Improving an antibody against a Sphaerosporella brunnea protein

The target is an SH3 domain-containing protein from Sphaerosporella brunnea, or possibly one domain of it: MTDLAINTNSLFKASLQRLLAELEFLHANGLVTDEAHATIQQGLARSREKLQIVKFVVTCAFAHTKKGEAELEVAKGQVLEVLDDHNKHWFMGRVRGGDGKVGWAPKNKFRTGE

The starting antibody Fv, numbered sequentially along each chain, is: VH: QVQLQHSGGGLEQPGGSLRISCAASGFTVEYYAMSWVRQAPGKGLQWVSTISSYEGSTHYADSVRGRFTVSRDTSKNMVYLQMNSLRVEDTALYYCVKRSAGLAFWGQGTLVTVSS VL: DIQMTQSPATLSVSPGETVTLSCRASQSIGSILAWYRHKAGQAPMILVSGASTRASGAPARFSGSGYGTEFTLTITSLQSEDFAVYYCLQTLQYPFTFGQGTKVEVK

Folding the sequences together gives this model.
């Protein structure tokens, strides 16, 4: 990832945090109804998820059938957005265009430069 | 429909540690500030800590700062209070509270007793 | 820190009476004041938020007023469940602070 791409994600994340702080303040002081607050939070849920830093993307070369709720089901050709790669054998990420679930997928199922 | 279910209270010695928990149902805990409030025997209500709906924003009463840590697990819809370096004066009934306008929705509380 | 002072400390009254409880803030908190009823063995119940907005589920006999540093809670026609301790709370700034409480007891 380039330094510009990292800075852009940081700017968007900071902007979302400020928005959430202002929403919390207005709601806590009765200036946003409980219903409106819930609706706004639901509308922001996708942005919260997307602004988890995506380090890089990898393409599934061999399907992976999940063996527990912490794992992702990944089909050949699907793209994984990698959020964490510190584990030696597993990516933590989410399937691009999927249901947004974050989970573990085995690194050996993907085409990587490693 | 909003419910806050407490767990994890009990007896501990001074200097010890204890984690108390609050399970939320009827709302998404990630969307709200969540507070801990306590009442020591024979005393009034005291605010302890708040975790805001946004990352990295936690607040503590002076009497617990550095010893207590508020946190949450959004996948389990849970709020936690980790209490370290416990003192006798931390003995209290601890309430988990969902913030709305004011501290609007309260759990039934869990008792923490710190004695030798 | 903002100190909240309630008066009186104890109020002895008969069922059906109308009472007024007071709360003073050591500095202006605007309208960022809530009132709670706390019956022994139960969780506190919010009665009023924003100094004067009756909370959802709070009985209509409760009303709040005030702005700045002086606030009141009025309870018309006291019921048996109203014999309890009442707290005011400011949430304008950290640390959030309660008043010391007013105990309303039967005469």
């Amino acid at each position: 990832m380039t330094d510009l791409a990292i800075n852009t994600n940081s700017l968007f994340k900071a902007s979302l945090q400020r928005l959430l702080a202002e929403l919390e303040f207005l709601h806590a002081n009765g200036l946003v109804t409980d219903e409106a607050h819930a609706t706004i939070q639901q509308g922001l849920a996708r942005s919260r998820e997307k602004l988890q830093i995506v380090k890089f993307v990898v393409t599934c070369a061999f399907a992976h059938t999940k063996k527990g709720e912490a794992e992702l089901e990944v089909a050949k050709g699907q793209v994984l957005e990698v959020l964490d790669d510190h584990n030696k054998h597993w990516f933590m990420g989410r399937v691009r265009g999927g249901d947004g679930k974050v989970g573990w997928a085995p690194k050996n199922k993907f085409r990587t430069g490693e | 429909q909003v419910q806050l279910q407490h767990s994890g209270g009990g007896l501990e010695q001074p200097g010890g540690s204890l984690r108390i928990s609050c399970a939320a149902s009827g709302f998404t805990v990630e969307y709200y500030a969540m507070s801990w409030v306590r009442q020591a025997p024979g005393k009034g209500l005291q605010w302890v800590s708040t975790i805001s709906s946004y990352e990295g924003s936690t607040h503590y009463a002076d009497s617990v700062r550095g010893r207590f840590t508020v946190s949450r697990d959004t996948s389990k819809n849970m709020v936690y209070l980790q209490m370290n370096s416990l003192r006798v004066e931390d003995t209290a009934l601890y309430y988990c509270v969902k913030r709305s306008a004011g501290l609007a929705f309260w759990g039934q509380g869990t008792l923490v007793t710190v004695s030798s | 820190d903002i100190q909240m002072t309630q008066s009186p400390a104890t109020l002895s009254v008969s069922p059906g009476e109308t009472v007024t409880l007071s709360c003073r803030a050591s500095q202006s908190i605007g309208s960022i004041l809530a009132w709670y009823r706390h019956k022994a063995g139960q969780a506190p119940m919010i009665l009023v938020s924003g100094a004067s907005t009756r909370a959802s589920g709070a009985p209509a006999r409760f009303s709040g007023s005030g702005y700045g540093t002086e606030f009141t809670l009025t309870i018309t026609s006291l019921q048996s469940e109203d014999f309890a301790v009442y707290y005011c709370l400011q949430t304008l700034q950290y640390p959030f602070t309660f008043g010391q409480g007013t105990k309303v007891e039967v005469k």

All structures and binding effects here are computed predictions, not experimental findings.

What is alanine in place of heavy Gly102, in CDR-H3, likely to do to binding? Result: likely diminish it. Neither version settles into a reliable pose, so contacts cannot say why. Glycine stays.

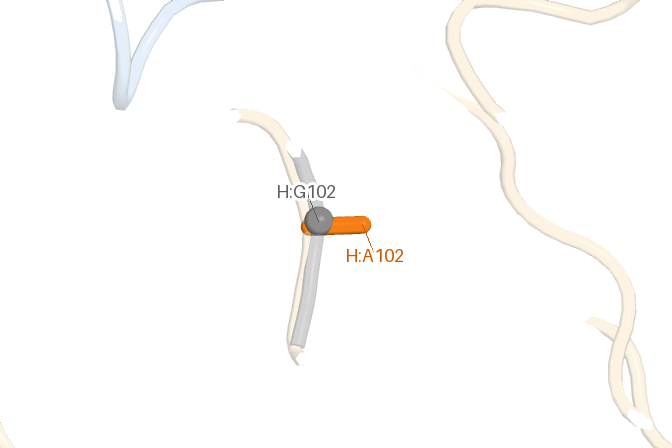
Alanine in place of heavy Gly102, with the old side chain gray, the new orange, and no target residue (blue in these close-ups) near enough to draw. In every panel, a dashed line is a polar contact in that particular model; the discussion ignores those that don't recur across predictions.

Is aspartate in place of heavy Glu30, in CDR-H1, predicted to outperform the starting design? Result: no, they perform alike. The shorter side chain keeps its negative charge, and the pose remains uncertain. Glutamate stays.

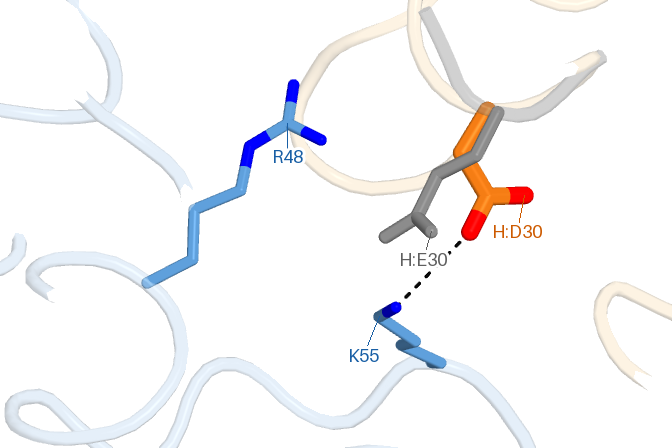
Aspartate in place of heavy Glu30, with target Arg48 and Lys55.

What happens to binding with phenylalanine in place of heavy Tyr32, in CDR-H1? Result: it likely goes up. A credible pose appears, with the ring against target His27, Asp34, His37 and Ala38. Tyrosine's hydroxyl may have been awkward to bury against this helical surface. This becomes the best design so far.

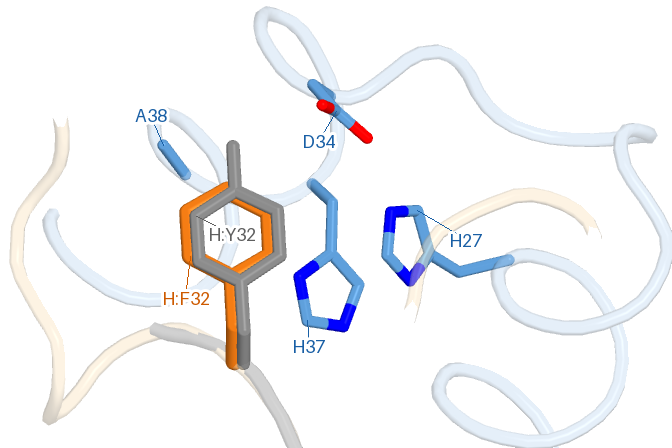
Phenylalanine in place of heavy Tyr32, with target His27, Asp34, His37 and Ala38.

What is phenylalanine in place of heavy Tyr54, in CDR-H2, likely to do to binding? Result: likely diminish it greatly. Tyrosine rests against target Arg48 and Lys55, and without its hydroxyl the pose becomes uncertain. A polar group on the ring may suit these charged neighbors, so tyrosine stays.

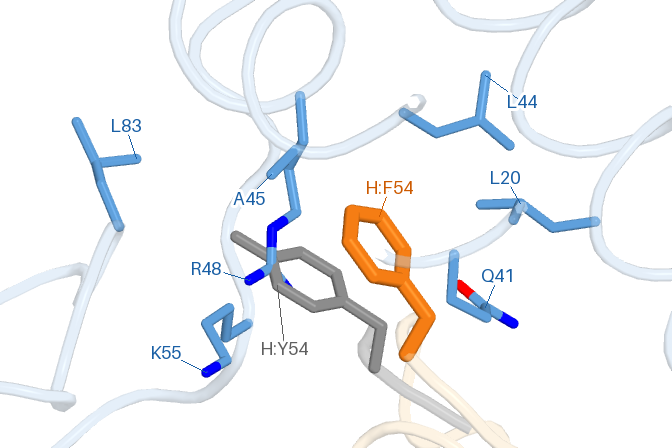
Phenylalanine in place of heavy Tyr54, with target residues including Arg48 and Lys55.

Are glutamine in place of heavy Glu30 and glycine in place of heavy Phe32 together predicted to beat the best design so far? Result: no, they underperform badly. Heavy Glu30 forms a salt bridge with target Lys55 and a hydrogen bond with His86, despite lying near the like-charged Asp85. Removing its charge and the ring at heavy 32 leaves no dependable pose. Either loss could be responsible, and both mutations are dropped.

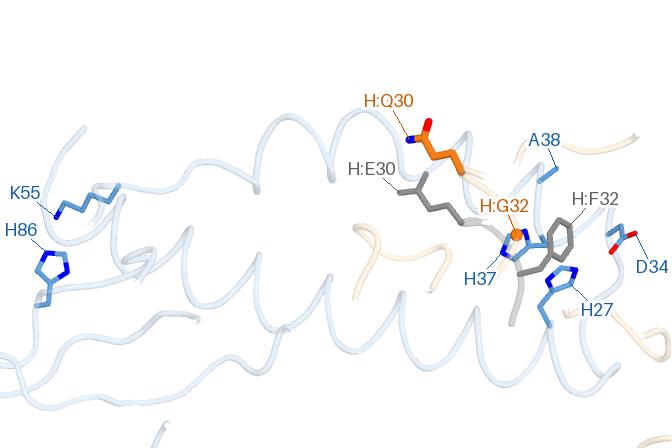
Glutamine and glycine in place of heavy Glu30 and Phe32, with target residues including His37, Lys55 and His86.

What happens to binding with leucine in place of heavy Ser52, in CDR-H2? Result: it likely goes up sharply. Serine only grazes target Glu24, whereas leucine sits against it. Glutamate has a nonpolar stem below its charged tip, which the larger side chain may cover. Leucine joins the best design so far.

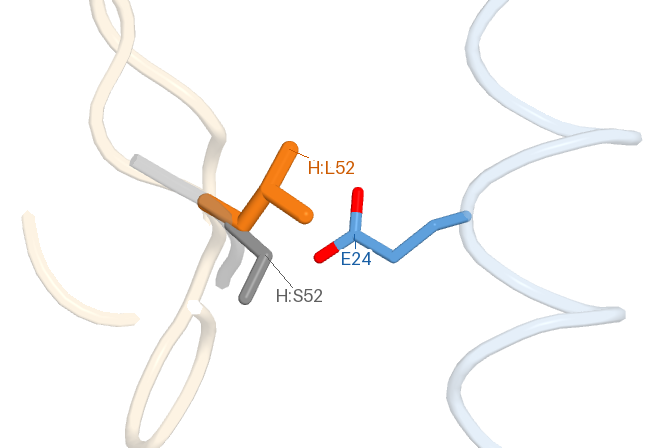
Leucine in place of heavy Ser52, with target Glu24.

What is proline in place of the neighboring heavy Ser53 likely to do to binding? Result: likely diminish it greatly. Serine hydrogen-bonds to target Glu24 through both backbone and side chain. Proline has neither a backbone NH nor a hydroxyl, which may explain why no clear pose remains. Serine stays.

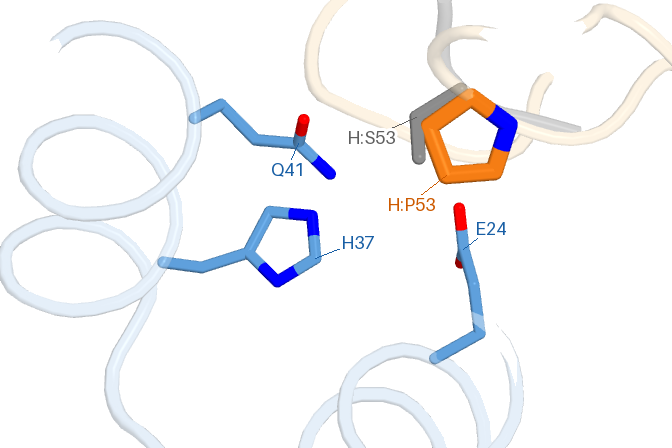
Proline in place of heavy Ser53, laid onto the earlier pose, with target Glu24, His37 and Gln41.

Is glutamate in place of heavy Gly56, in CDR-H2, predicted to outperform the best design so far? Result: no, it underperforms. Glycine has no lasting contact, while glutamate reaches target Val54. But heavy Tyr54 trades target Arg48 and Lys55 for Leu20, Ala21 and Glu24, and heavy Glu55 loses its salt bridge to Arg48. The rearrangement seems to cost more than it gains here, and the mutation is set aside.

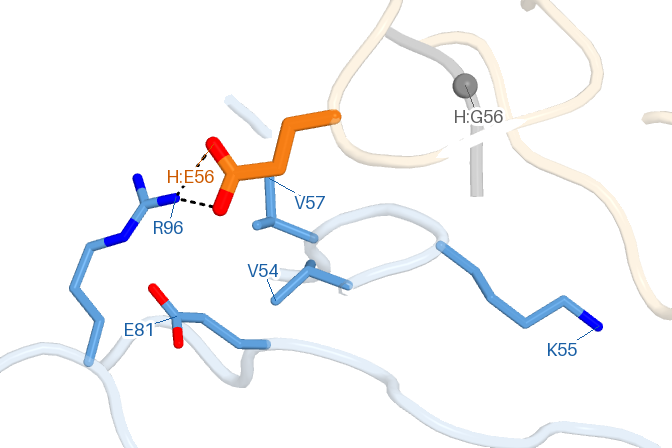
Glutamate in place of heavy Gly56, with target residues including Val54, Lys55 and Arg96.

What happens to binding with proline in place of heavy Phe32 and valine in place of light Ile32, in CDR-L1? Result: it likely drops steeply. Proline removes the aromatic ring, and valine shortens a side chain that leans on target Phe25 and Asn29. The pose becomes unreliable, but this step cannot apportion the blame. Neither mutation is kept.

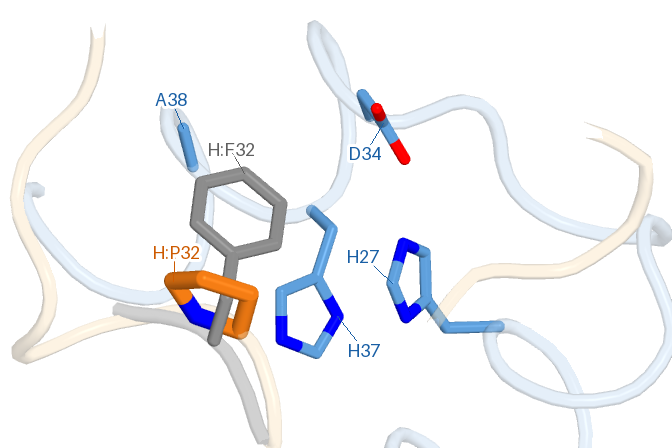
Proline in place of heavy Phe32, laid onto the earlier pose, with target His27, Asp34, His37 and Ala38.

What is leucine in place of heavy Glu55, in CDR-H2, likely to do to binding? Result: likely diminish it. Leucine still touches target Ile53 and adds Leu20, but cannot form glutamate's salt bridge with Arg48. Heavy framework residues Ser71 and Thr74 also lose contact with target Thr112 and Lys55, respectively. Extra hydrophobic contact apparently fails to compensate, so glutamate stays.

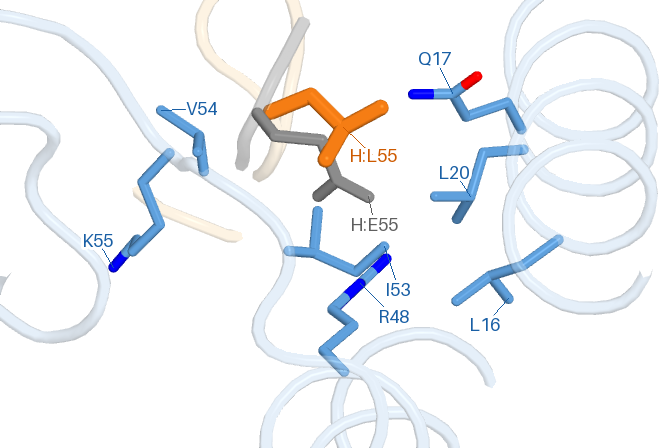
Leucine in place of heavy Glu55, with target residues including Leu20, Arg48 and Ile53.

Are glutamate in place of heavy Gly56 and valine in place of heavy Arg99, in CDR-H3, together predicted to beat the best design so far? Result: yes, by a wide margin. Arginine only brushes target His27 and Ala28, while compact, nonpolar valine nestles against Ala28. Heavy Glu56 just grazes target Gln17. The pose shifts: heavy Tyr54 and Glu55 leave target Arg48, heavy Glu30 gains packing on target Lys55, and heavy Arg19 meets target Arg111 despite their like charges. Since the glutamate alone fared worse, valine makes the difference, though it may need that partner. Both are carried forward.

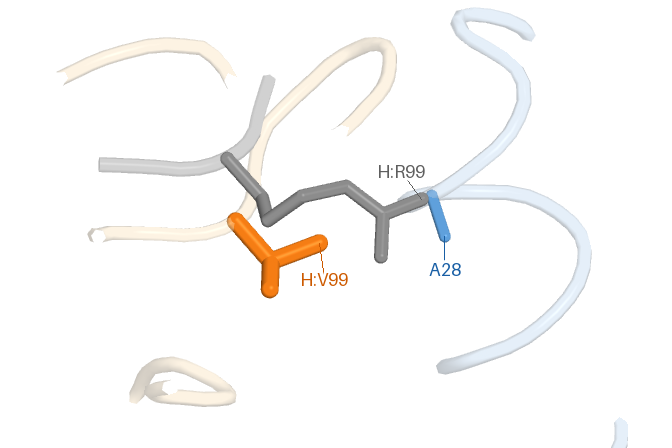
Valine in place of heavy Arg99, with target Ala28.

What happens to binding with proline in place of heavy Glu55? Result: it likely falls a long way. In the shifted pose, glutamate makes backbone hydrogen bonds with target Val54 and Lys55, lies against Val54, Phe56 and Val57, and forms a salt bridge with Arg96. Proline touches only target Gln17, and heavy Ile51 loses target Phe56. The missing charge and backbone NH probably both matter. Glutamate stays.

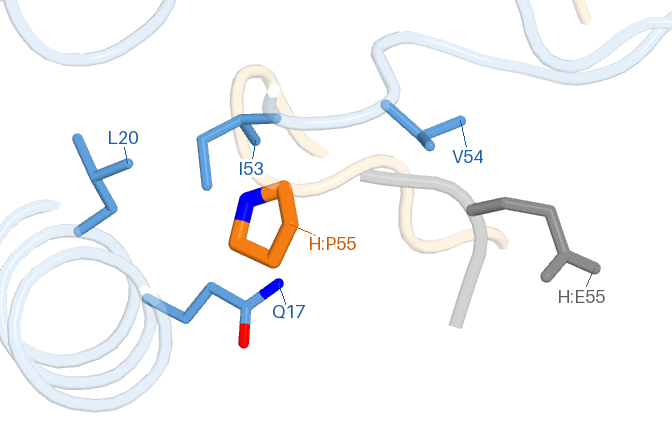
Proline in place of heavy Glu55, with target Gln17, Leu20, Ile53 and Val54.

What is aspartate in place of heavy Glu56 likely to do to binding? Result: likely diminish it greatly. The faint contact with target Gln17 vanishes, which hardly explains so large a fall. However, heavy Tyr54 also leaves target Gln17 and Ile53 for Ala21 and Glu24, suggesting that heavy 56 influences how the loop sits. Glutamate stays.

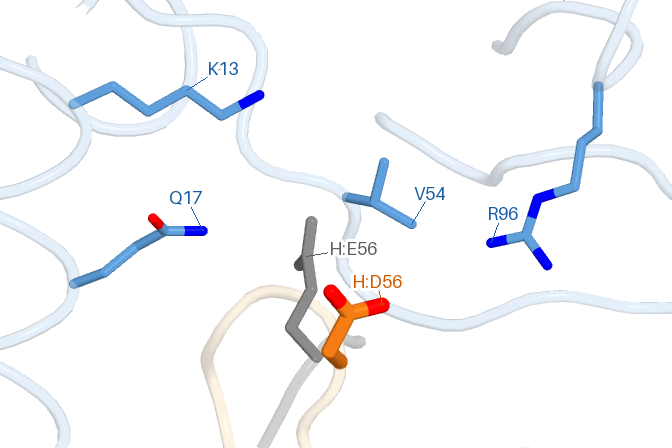
Aspartate in place of heavy Glu56, with target Lys13, Gln17, Val54 and Arg96.

Is threonine in place of heavy Ala101, in CDR-H3, predicted to outperform the best design so far? Result: no, it falls far short. Alanine skims target His27, Ala28 and Gly30, whereas threonine yields no trustworthy pose. There may be no room for a branched side chain at this helix end. Alanine stays.

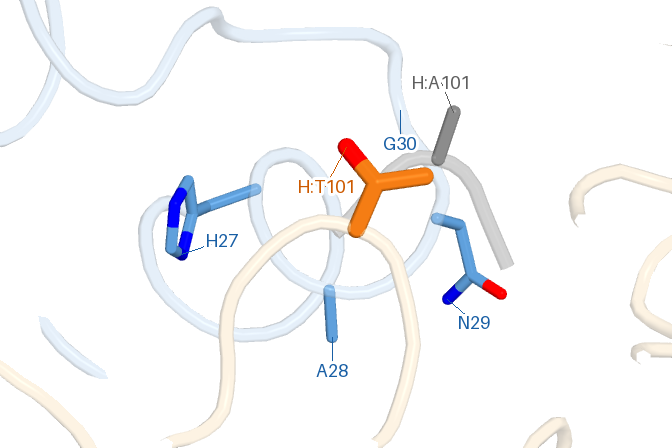
Threonine in place of heavy Ala101, with target His27, Ala28, Asn29 and Gly30.

What happens to binding with leucine in place of heavy Ile51, in CDR-H2? Result: it likely stays put. Contact with target Phe56 loosens and heavy Glu30 loses its packing on target Lys55, yet this similar hydrophobic side chain seems tolerated. With nothing gained, isoleucine stays.

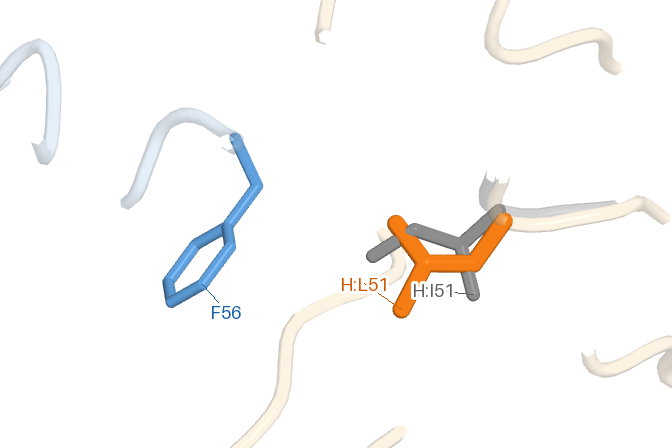
Leucine in place of heavy Ile51, with target Phe56.

What is histidine in place of heavy Tyr54 likely to do to binding? Result: likely nothing. Histidine preserves the packing on target Gln17, Leu20 and Ile53, though not the hydrogen bond to Gln17's backbone. That bond appears dispensable, and a polar ring may be enough. Tyrosine is retained.

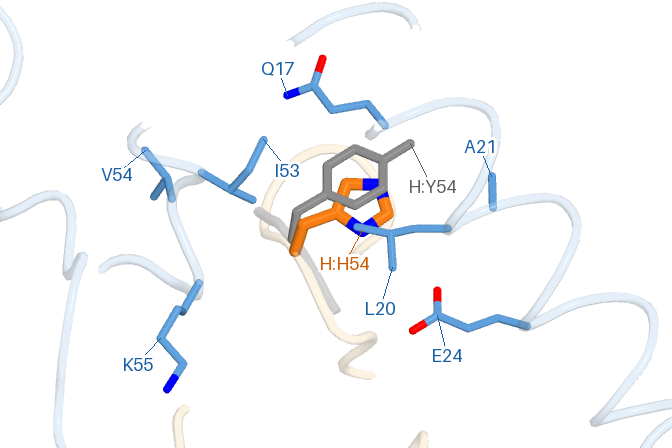
Histidine in place of heavy Tyr54, with target residues including Gln17, Leu20 and Ile53.

In the shifted pose, is proline in place of heavy Ser53 predicted to outperform the best design so far? Result: no, it underperforms badly. Proline touches target Gln41 but forfeits the hydrogen bonds to Glu24, the probable cause. Heavy Asp73 also ends up near the like-charged target Asp85. Serine stays.

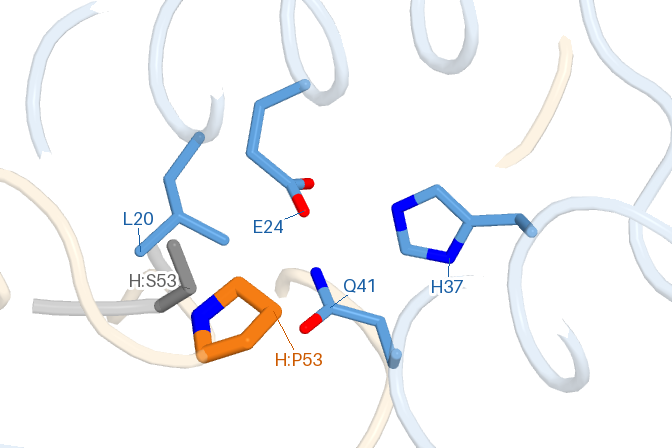
Proline in place of heavy Ser53, with target Leu20, Glu24, His37 and Gln41.

What happens to binding with lysine in place of heavy Ser53? Result: it likely goes down sharply. Lysine could in principle pair with target Glu24, yet no convincing pose emerges. The site seems to need a small hydrogen-bond donor more than an opposite charge. Serine stays.

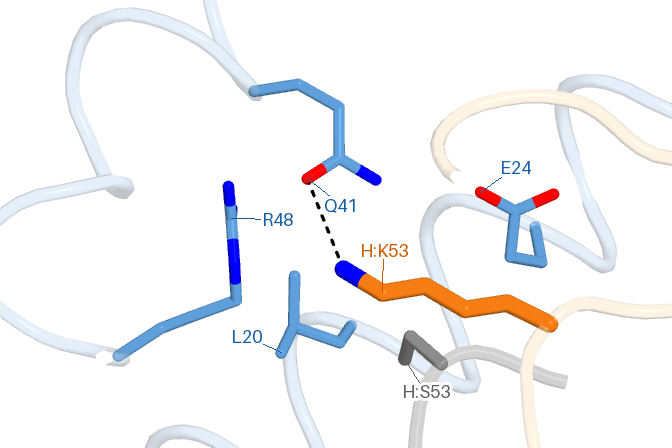
Lysine in place of heavy Ser53, with target Leu20, Glu24, Gln41 and Arg48.

The best design overall carries heavy Phe32, Leu52, Glu56 and Val99, and is predicted to bind far better than the start, with a confidently modelled interface: VH: QVQLQHSGGGLEQPGGSLRISCAASGFTVEYFAMSWVRQAPGKGLQWVSTILSYEESTHYADSVRGRFTVSRDTSKNMVYLQMNSLRVEDTALYYCVKVSAGLAFWGQGTLVTVSS VL: DIQMTQSPATLSVSPGETVTLSCRASQSIGSILAWYRHKAGQAPMILVSGASTRASGAPARFSGSGYGTEFTLTITSLQSEDFAVYYCLQTLQYPFTFGQGTKVEVK

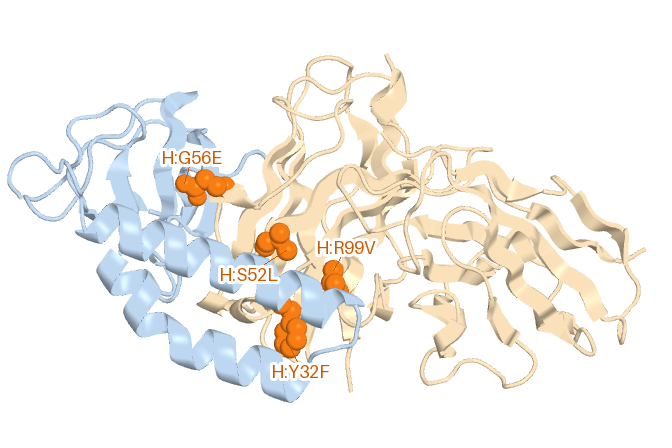
The final complex, with the target pale blue, the binder pale orange and the changed side chains as orange spheres.

Against the target's helices, the predictions favor close packing around a few polar anchors: phenylalanine at heavy 32 by target His37 and Ala38, leucine at heavy 52 and serine at heavy 53 on target Glu24, and compact valine and alanine at heavy 99 and 101 by target Ala28. Heavy 54 suits a polar ring, tyrosine or histidine. Heavy Glu55 pairs with the target backbone at Val54 and Lys55 and with the charge of Arg96, while heavy Glu30 pairs with target Lys55. Glutamate at heavy 56 is favored only alongside heavy Val99.

Further modelled support, never tested in isolation, comes from heavy Lys98 and Ser100 on target Asp34, heavy framework residues 71 to 75 on target Phe56, Asp85 and Lys107, and light Ile32 on target Phe25.

The predictions disfavor proline at heavy 53 or 55, lysine at heavy 53, phenylalanine at heavy 54, leucine at heavy 55, aspartate at heavy 56, and extra bulk at heavy 101 or 102.